The target is eukaryotic translation initiation factor 4E from Microsporidia.

Target sequence: MPSELQTNWTFQYDYQQKGKATQESWKDSLNQIATVGEIESLMYILDNIGEAEEWPFNSNLHFFREDILPMWEDDANVNGGKWVLEFSKEETVDERINDIWKKTVAFCVSEQAPDLLICGCVLSPRKFVDRIAIWTKSKGEEIEQIGRLWKKHVGFDDQIGFKLHENSLKGVRDRNMDIFRV

Starting minibinder sequence: MTLERIKELLAAAEERKEKEGNKPTPALLKFVKENFGDSPPEPKSNISQMIEFLRIIADALEQ

This is the structural model for those sequences.
């Protein structure tokens, strides 16, 4: 009996090059690893892409529905946002980050949100603060429950915020970016 | 996915592990060959890792 996912999902990665900010240069850095449609295939990729500490700083690992590019400009993402967890490198052990990433992927494929509202998730290792985010199609009140369920599932006790992708534009991202906090 | 579906998959995975051992499944080996050709990375994922992941999904659905 196949263990099929509700949709196919694609693992992709990129490296953010220092000094480059164009959409064109970012697309050149985006590389597909594999598309999975079953739990067995998903687990194989998770086990073989390694752990968070093995990824270079300024890289991003994306796990998105096959039809959705891991770019805020995609039609599925453009009017939505992301819930973000932050982990200080000095205060967070690598095992916790790897555990939370695995649970985040599991949360996504569990399909607890209606209408395929979860678009994907991103692991972003950095020098001082690692980030894990879940991206959504929508910015309505239903997003608050997704944040609460995710936070509880991964065992993250600190408050997390939801940021609109449109507010990631220059000049807005430094203060009061969160439209929801849970 | 429903919790009932996940529980069925867990039961099937546990039974397969008991009968066949902690090995990669034929479906996984097919996926690996199709996506990585004849010289893939050695499969690290065995049925125990699949069982663990299914339990993580079940935990999400039970909350």
């Amino acid at each position: 009996m196949p263990s099929e996912l509700q949709t196919n999902w694609t693992f992709q990665y990129d490296y953010q090059q220092k000094g480059k900010a164009t959409q064109e240069s970012w697309k050149d850095s985006l590389n597909q690893i594999a598309t999975v449609g079953e739990i067995e295939s998903l687990m194989y990729i998770l086990d073989n892409i390694g752990e968070a500490e093995e990824w270079p700083f300024n890289s991003n690992l994306h796990f998105f529905r096959e039809d959705i590019l891991p770019m805020w400009e995609d039609d599925a993402n453009v009017n939505g946002g992301k819930w973000v967890l932050e982990f200080s490198k000095e205060e967070t052990v690598d095992e916790r980050i790897n555990d939370i990433w695995k649970k985040t992927v599991a949360f996504c494929v569990s399909e607890q949100a209606p209408d395929l509202l979860i678009c994907g998730c991103v692991l972003s290792p950095r020098k001082f603060v690692d980030r894990i985010a879940i991206w959504t199609k929508s910015k309505g009140e239903e997003i608050e429950q997704i944040g609460r369920l995710w936070k509880k599932h991964v065992g993250f006790d600190d408050q997390i915020g939801f940021k609109l992708h449109e507010n990631s534009l220059k000049g807005v991202r430094d203060r009061n970016m969160d439209i929801f906090r849970v | 996915m429903t919790l009932e579906r996940i529980k069925e998959l867990l039961a099937a995975a546990e039974e397969r592990k008991e009968k066949e051992g902690n090995k990669p499944t034929p479906a996984l080996l097919k996926f690996v060959k199709e996506n990585f050709g004849d010289s893939p990375p050695e499969p690290k994922s065995n049925i125990s890792q699949m069982i663990e992941f299914l339990r993580i999904i079940a935990d999400a659905l039970e909350q």

Every structure and outcome here is a computed prediction, presumably a reasonable guess, and none is measured.

How does the binder variant A58K/L61M fare against the starting design?

Prediction: It fares better and becomes the baseline. In helix 3, M61 keeps leucine's contact with target S110 and also reaches Q112, although binder A60 loses its backbone hydrogen bond to Q112. Position 58 has no steady contact before or after. Methionine's reach may explain the gain, but neither swap is tested alone.

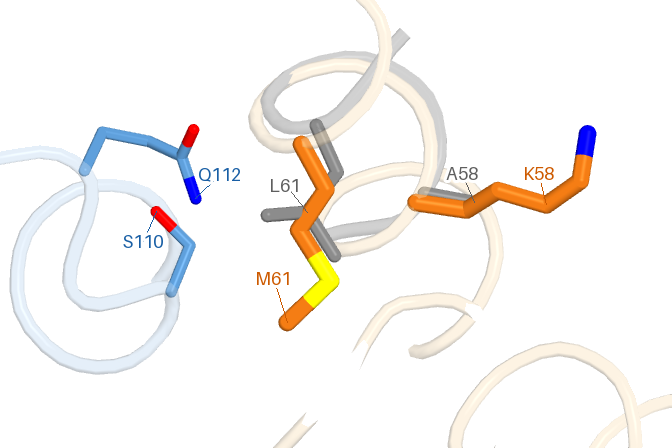
L61M and A58K with target S110 and Q112, showing old side chains in gray, new ones in orange and target residues in blue. These views use one predicted model apiece and draw its polar contacts as dashes; the text counts only contacts that most of the models share.

I only have budget for variants expected to improve binding. Does L9Q/F53I qualify?

Prediction: It doesn't; computed binding drops. In helix 1, Q9 adds a hydrogen bond to target S3. In helix 3, F53 nestles among target L42, M43, L46, K102 and A106, whereas I53 only grazes the patch. Isoleucine is probably too small for this largely nonpolar site.

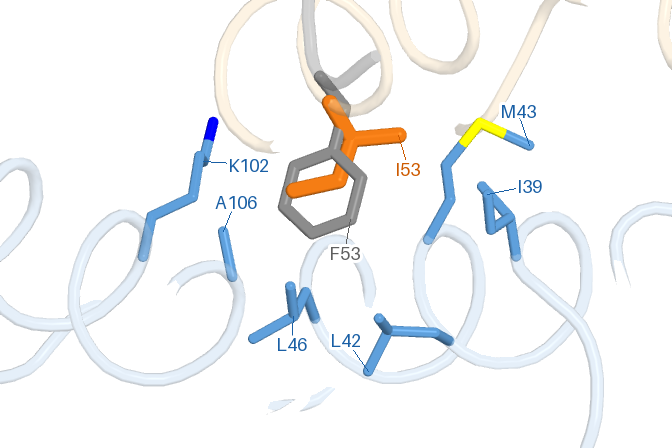
F53I with target I39, L42, M43, L46, K102 and A106.

Would T25S/I56L tighten or loosen the grip on the target?

Prediction: It tightens the modelled grip, and both swaps join the baseline. Loop residue T25 hardly reaches target E40, but S25 hydrogen-bonds to it through backbone and side chain, and binder R16 gains a salt bridge to it. In helix 3, L56 stays against target K102 and K103 but leaves A106. The polar network around E40 plausibly helps, though the swaps are not separated.

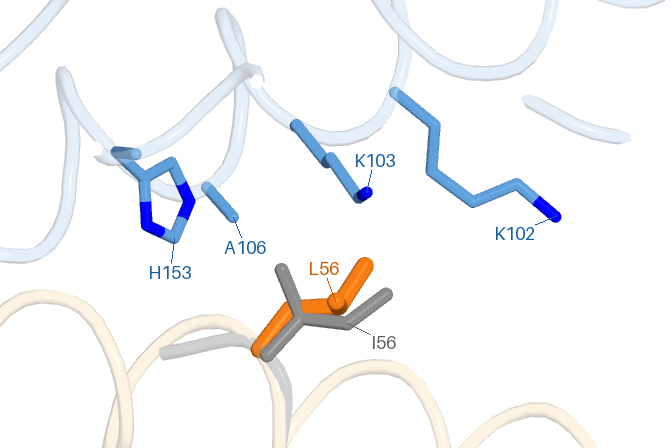
I56L with target K102, K103, A106 and H153.

Is M1L/F53Y harmful or helpful?

Prediction: Harmful, apparently. The binder's first residue trades nonpolar contacts with target L5 and I39 for a backbone hydrogen bond to Q6. Y53 hydrogen-bonds to the target backbone at K102 and A106 but loses L42, V105 and V109. The new bonds may not repay the lost nonpolar burial.

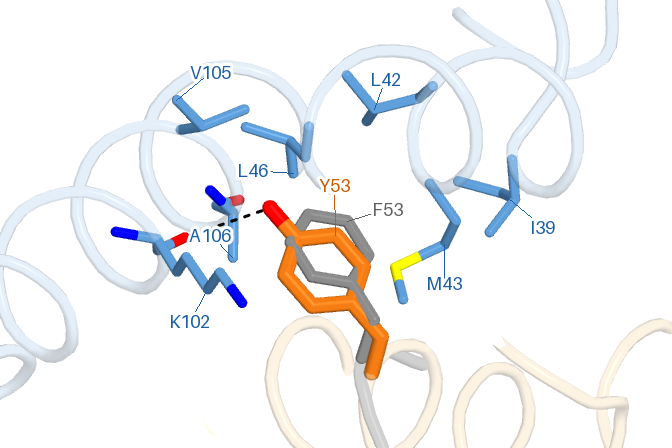
F53Y with target I39, L42, M43, L46, K102, V105 and A106.

Is binding lower or higher after S25M/F36L?

Prediction: It is expected to be lower. M25 has no hydroxyl and merely brushes target E40, which loses both its hydrogen bonding to this position and its salt bridge with binder R16. In helix 2, the smaller L36 keeps target Y44 but gives up I45. Either loss could matter.

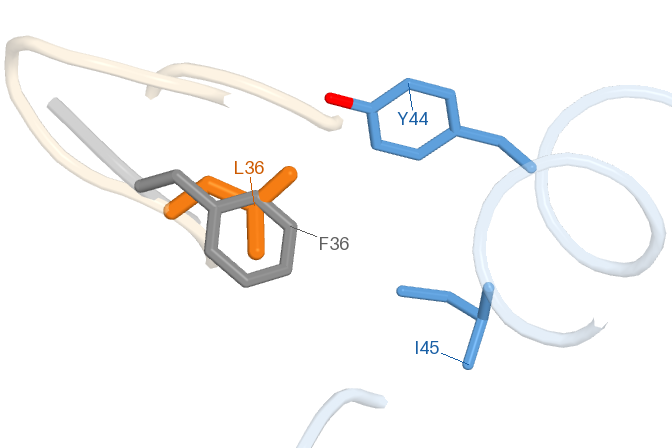
F36L with target Y44 and I45.

How does R16P/F53R fare compared with the baseline?

Prediction: It fares far worse. The binder cannot be placed reliably, so there are no new contacts to read. Proline cannot keep the salt bridge to target E40 and may disrupt helix 1, while R53 would bring a charge into the nonpolar site around target L42 and L46.

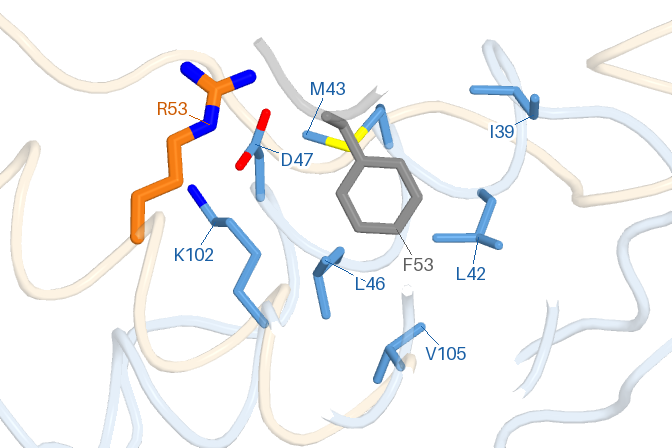
F53R, with the variant laid onto the baseline's pose, beside target I39, L42, M43, L46, D47, K102 and V105.

If only a predicted gain in binding justifies the expense, does M50Y/L56I qualify?

Prediction: It doesn't; computed binding is about flat, and the baseline stands. In helix 3, Y50 adds target I39 to the existing E40 contact, and I56 regains target A106. Binder S25 loses its backbone hydrogen bond to E40, so gains and losses may cancel.

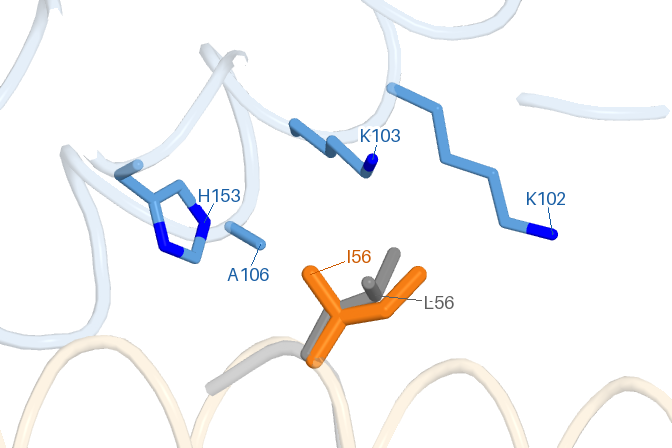
L56I with target K102, K103, A106 and H153.

Would P24E/P41S tighten or loosen the binder's hold?

Prediction: It loosens the modelled hold. Both positions lie in loops. P24 skims target E40 and P41 has a backbone hydrogen bond to target Y44, while neither replacement makes steady contact. Target E40 also loses the salt bridge from binder R16 and the backbone bond from S25, perhaps because E24 puts a like charge nearby.

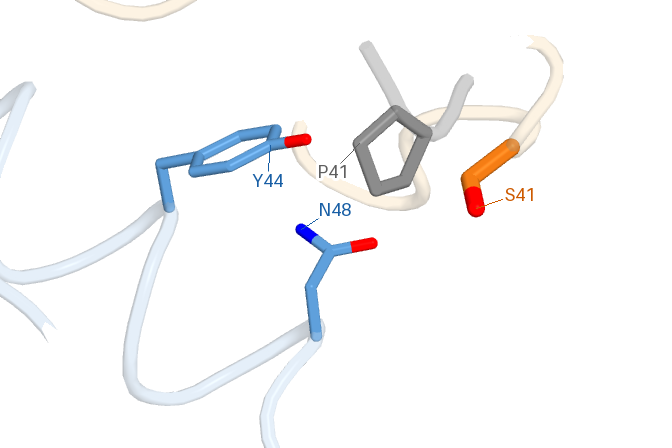
P41S with target Y44 and N48.

Does P41V alone harm or help?

Prediction: It helps greatly, apparently, and joins the baseline. V41 gives up the backbone bond to target Y44 and has no steady contact itself. Elsewhere, binder F31 reaches target A34, binder S45 and Q49 hydrogen-bond to target E40 and K102 respectively, and binder F36 leaves Y44. The benefit seems indirect, perhaps through a resettled loop. Removing proline may not suffice, since the variant containing P41S fares worse.

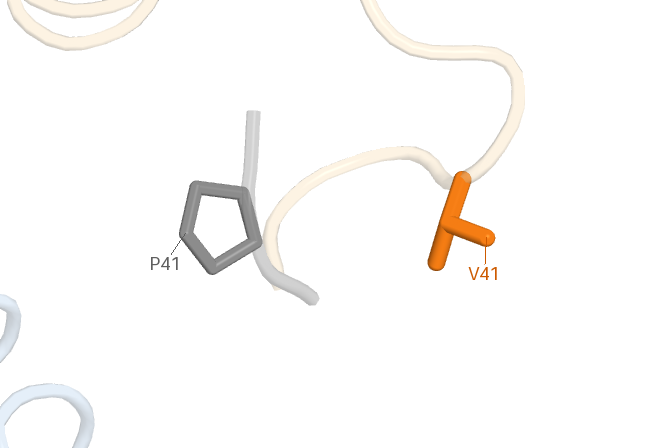
P41V, with the old binder laid onto the new pose.

Does R16L/M50L leave binding lower or higher?

Prediction: Computed binding is far lower. L50 touches target E40 and M43 just as methionine does. Uncharged L16, however, loses the salt bridge to E40, and binder S25 loses its bonds there too. This points toward position 16 without clearing M50L.

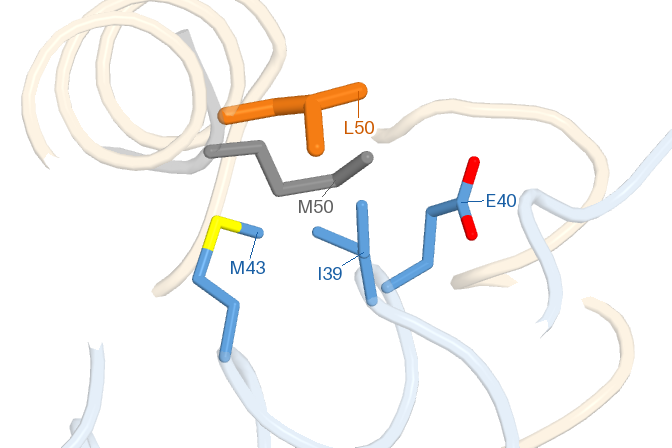
M50L with target I39, E40 and M43.

Briefly, how does S25H/Q49V compare with the baseline?

Prediction: It fares much worse. Bulky H25 rests against target E40 without serine's hydrogen bonds, and binder R16's salt bridge disappears. In helix 3, V49 cannot replace glutamine's hydrogen bond to target K102 and only skims M43 and D47. Both swaps remove polar links, so they may share the blame.

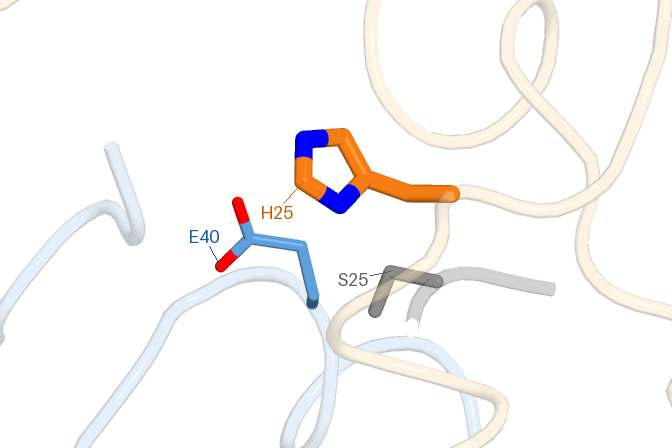
S25H with target E40.

My budget covers only variants predicted to bind better. Is R16E/S25A one of them?

Prediction: It isn't; expected binding falls sharply. Neither new residue holds target E40 or makes any other steady contact. A25 lacks the hydroxyl, and E16 replaces an attractive charge with one that probably repels E40.

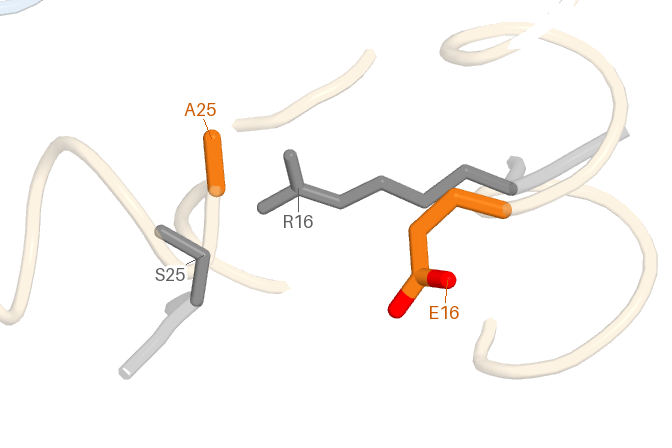
S25A and R16E, with the old binder laid onto the new pose.

Would R16K/F31Y make the grip tighter or looser?

Prediction: The modelled grip is far looser. K16 keeps the positive charge but not the salt bridge to target E40, and binder S25's bonds vanish too. Arginine's reach and forked tip may matter. In helix 2, Y31 keeps target S41 and gains Y44 but loses A34, V36 and I45, nonpolar neighbours that may suit a hydroxyl poorly.

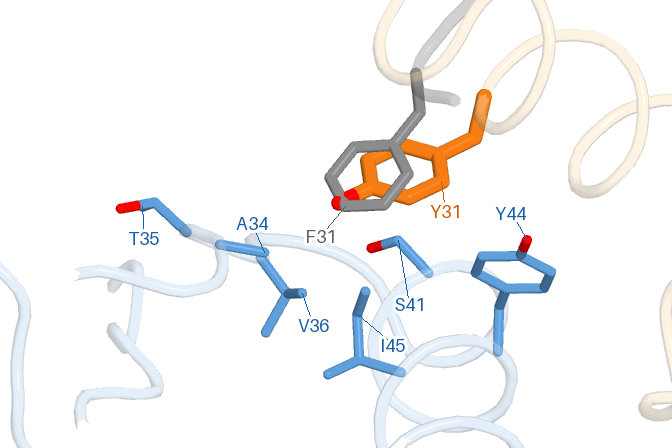
F31Y with target A34, T35, V36, S41, Y44 and I45.

Is M50Q harmful or helpful?

Prediction: Very harmful, apparently. Q50 hydrogen-bonds to target E40 but abandons methionine's contact with target M43. Meanwhile, E40 loses binder R16's salt bridge and S25's backbone bond. Glutamine may disturb the existing network while sacrificing nonpolar contact.

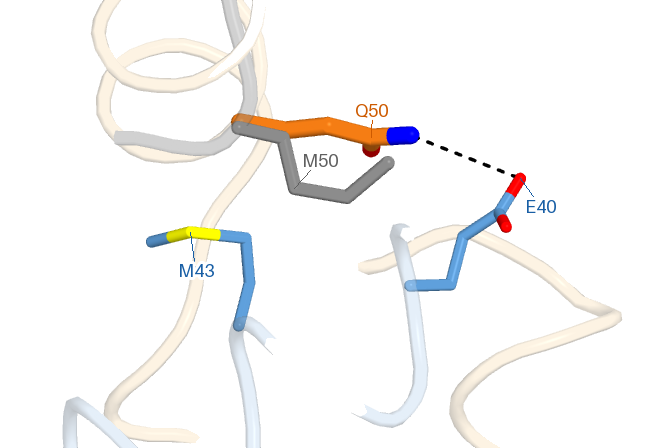
M50Q with target E40 and M43.

Is binding lower or higher after M50Y alone?

Prediction: It is computed to be lower. Y50 stays beside target E40 but exchanges M43 for I39, and E40 loses binder S25's backbone bond and S45's hydrogen bond. The ring may crowd that network. The earlier, level outcome with M50Y involves L56I and a baseline with P41, either of which could explain the difference.

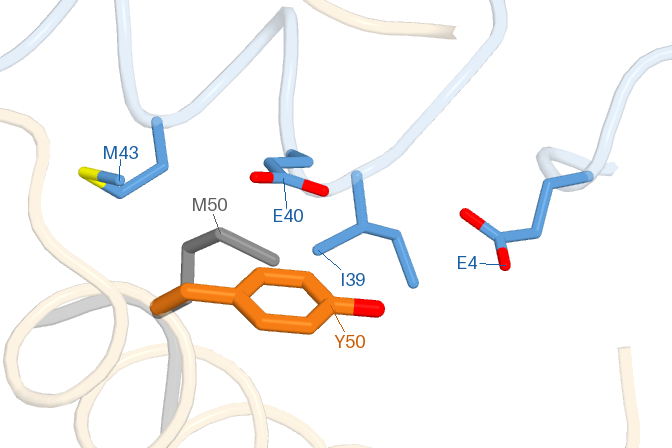
M50Y with target E4, I39, E40 and M43.

The best design overall carries T25S/P41V/I56L/A58K/L61M. It is predicted to bind far better than the start, with a confidently modelled interface.

Final sequence: MTLERIKELLAAAEERKEKEGNKPSPALLKFVKENFGDSPVEPKSNISQMIEFLRLIKDAMEQ

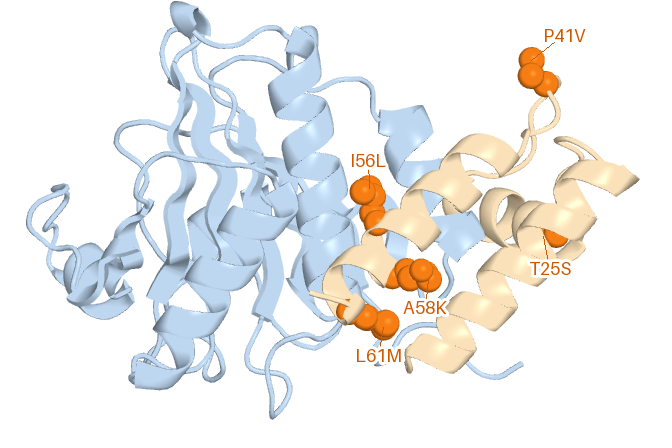
The final complex, with the target in pale blue, the binder in pale orange and side chains that differ from the start as orange spheres.

The predictions favor a binder that surrounds target E40 with polar partners: arginine at 16 and serines at 25 and 45. They also favor phenylalanine at binder position 53, between the target's helical stretches around M43 and A106, and at 31, against target A34, V36 and I45. Flexible, nonpolar methionine suits binder position 50, beside target M43, and valine suits loop position 41 despite making no steady contact. Along helix 3, Q49, E52 and L56 engage target K102, while M61 meets target S110.

The predictions disfavor glutamine at binder position 50 and, less strongly, tyrosine. They also argue against replacing R16 or S25, making F53 smaller or more polar, and adding a hydroxyl to F31, though these lessons rest on paired swaps. A new hydrogen bond appears to be a poor trade when it costs nonpolar contact or unsettles the network around target E40.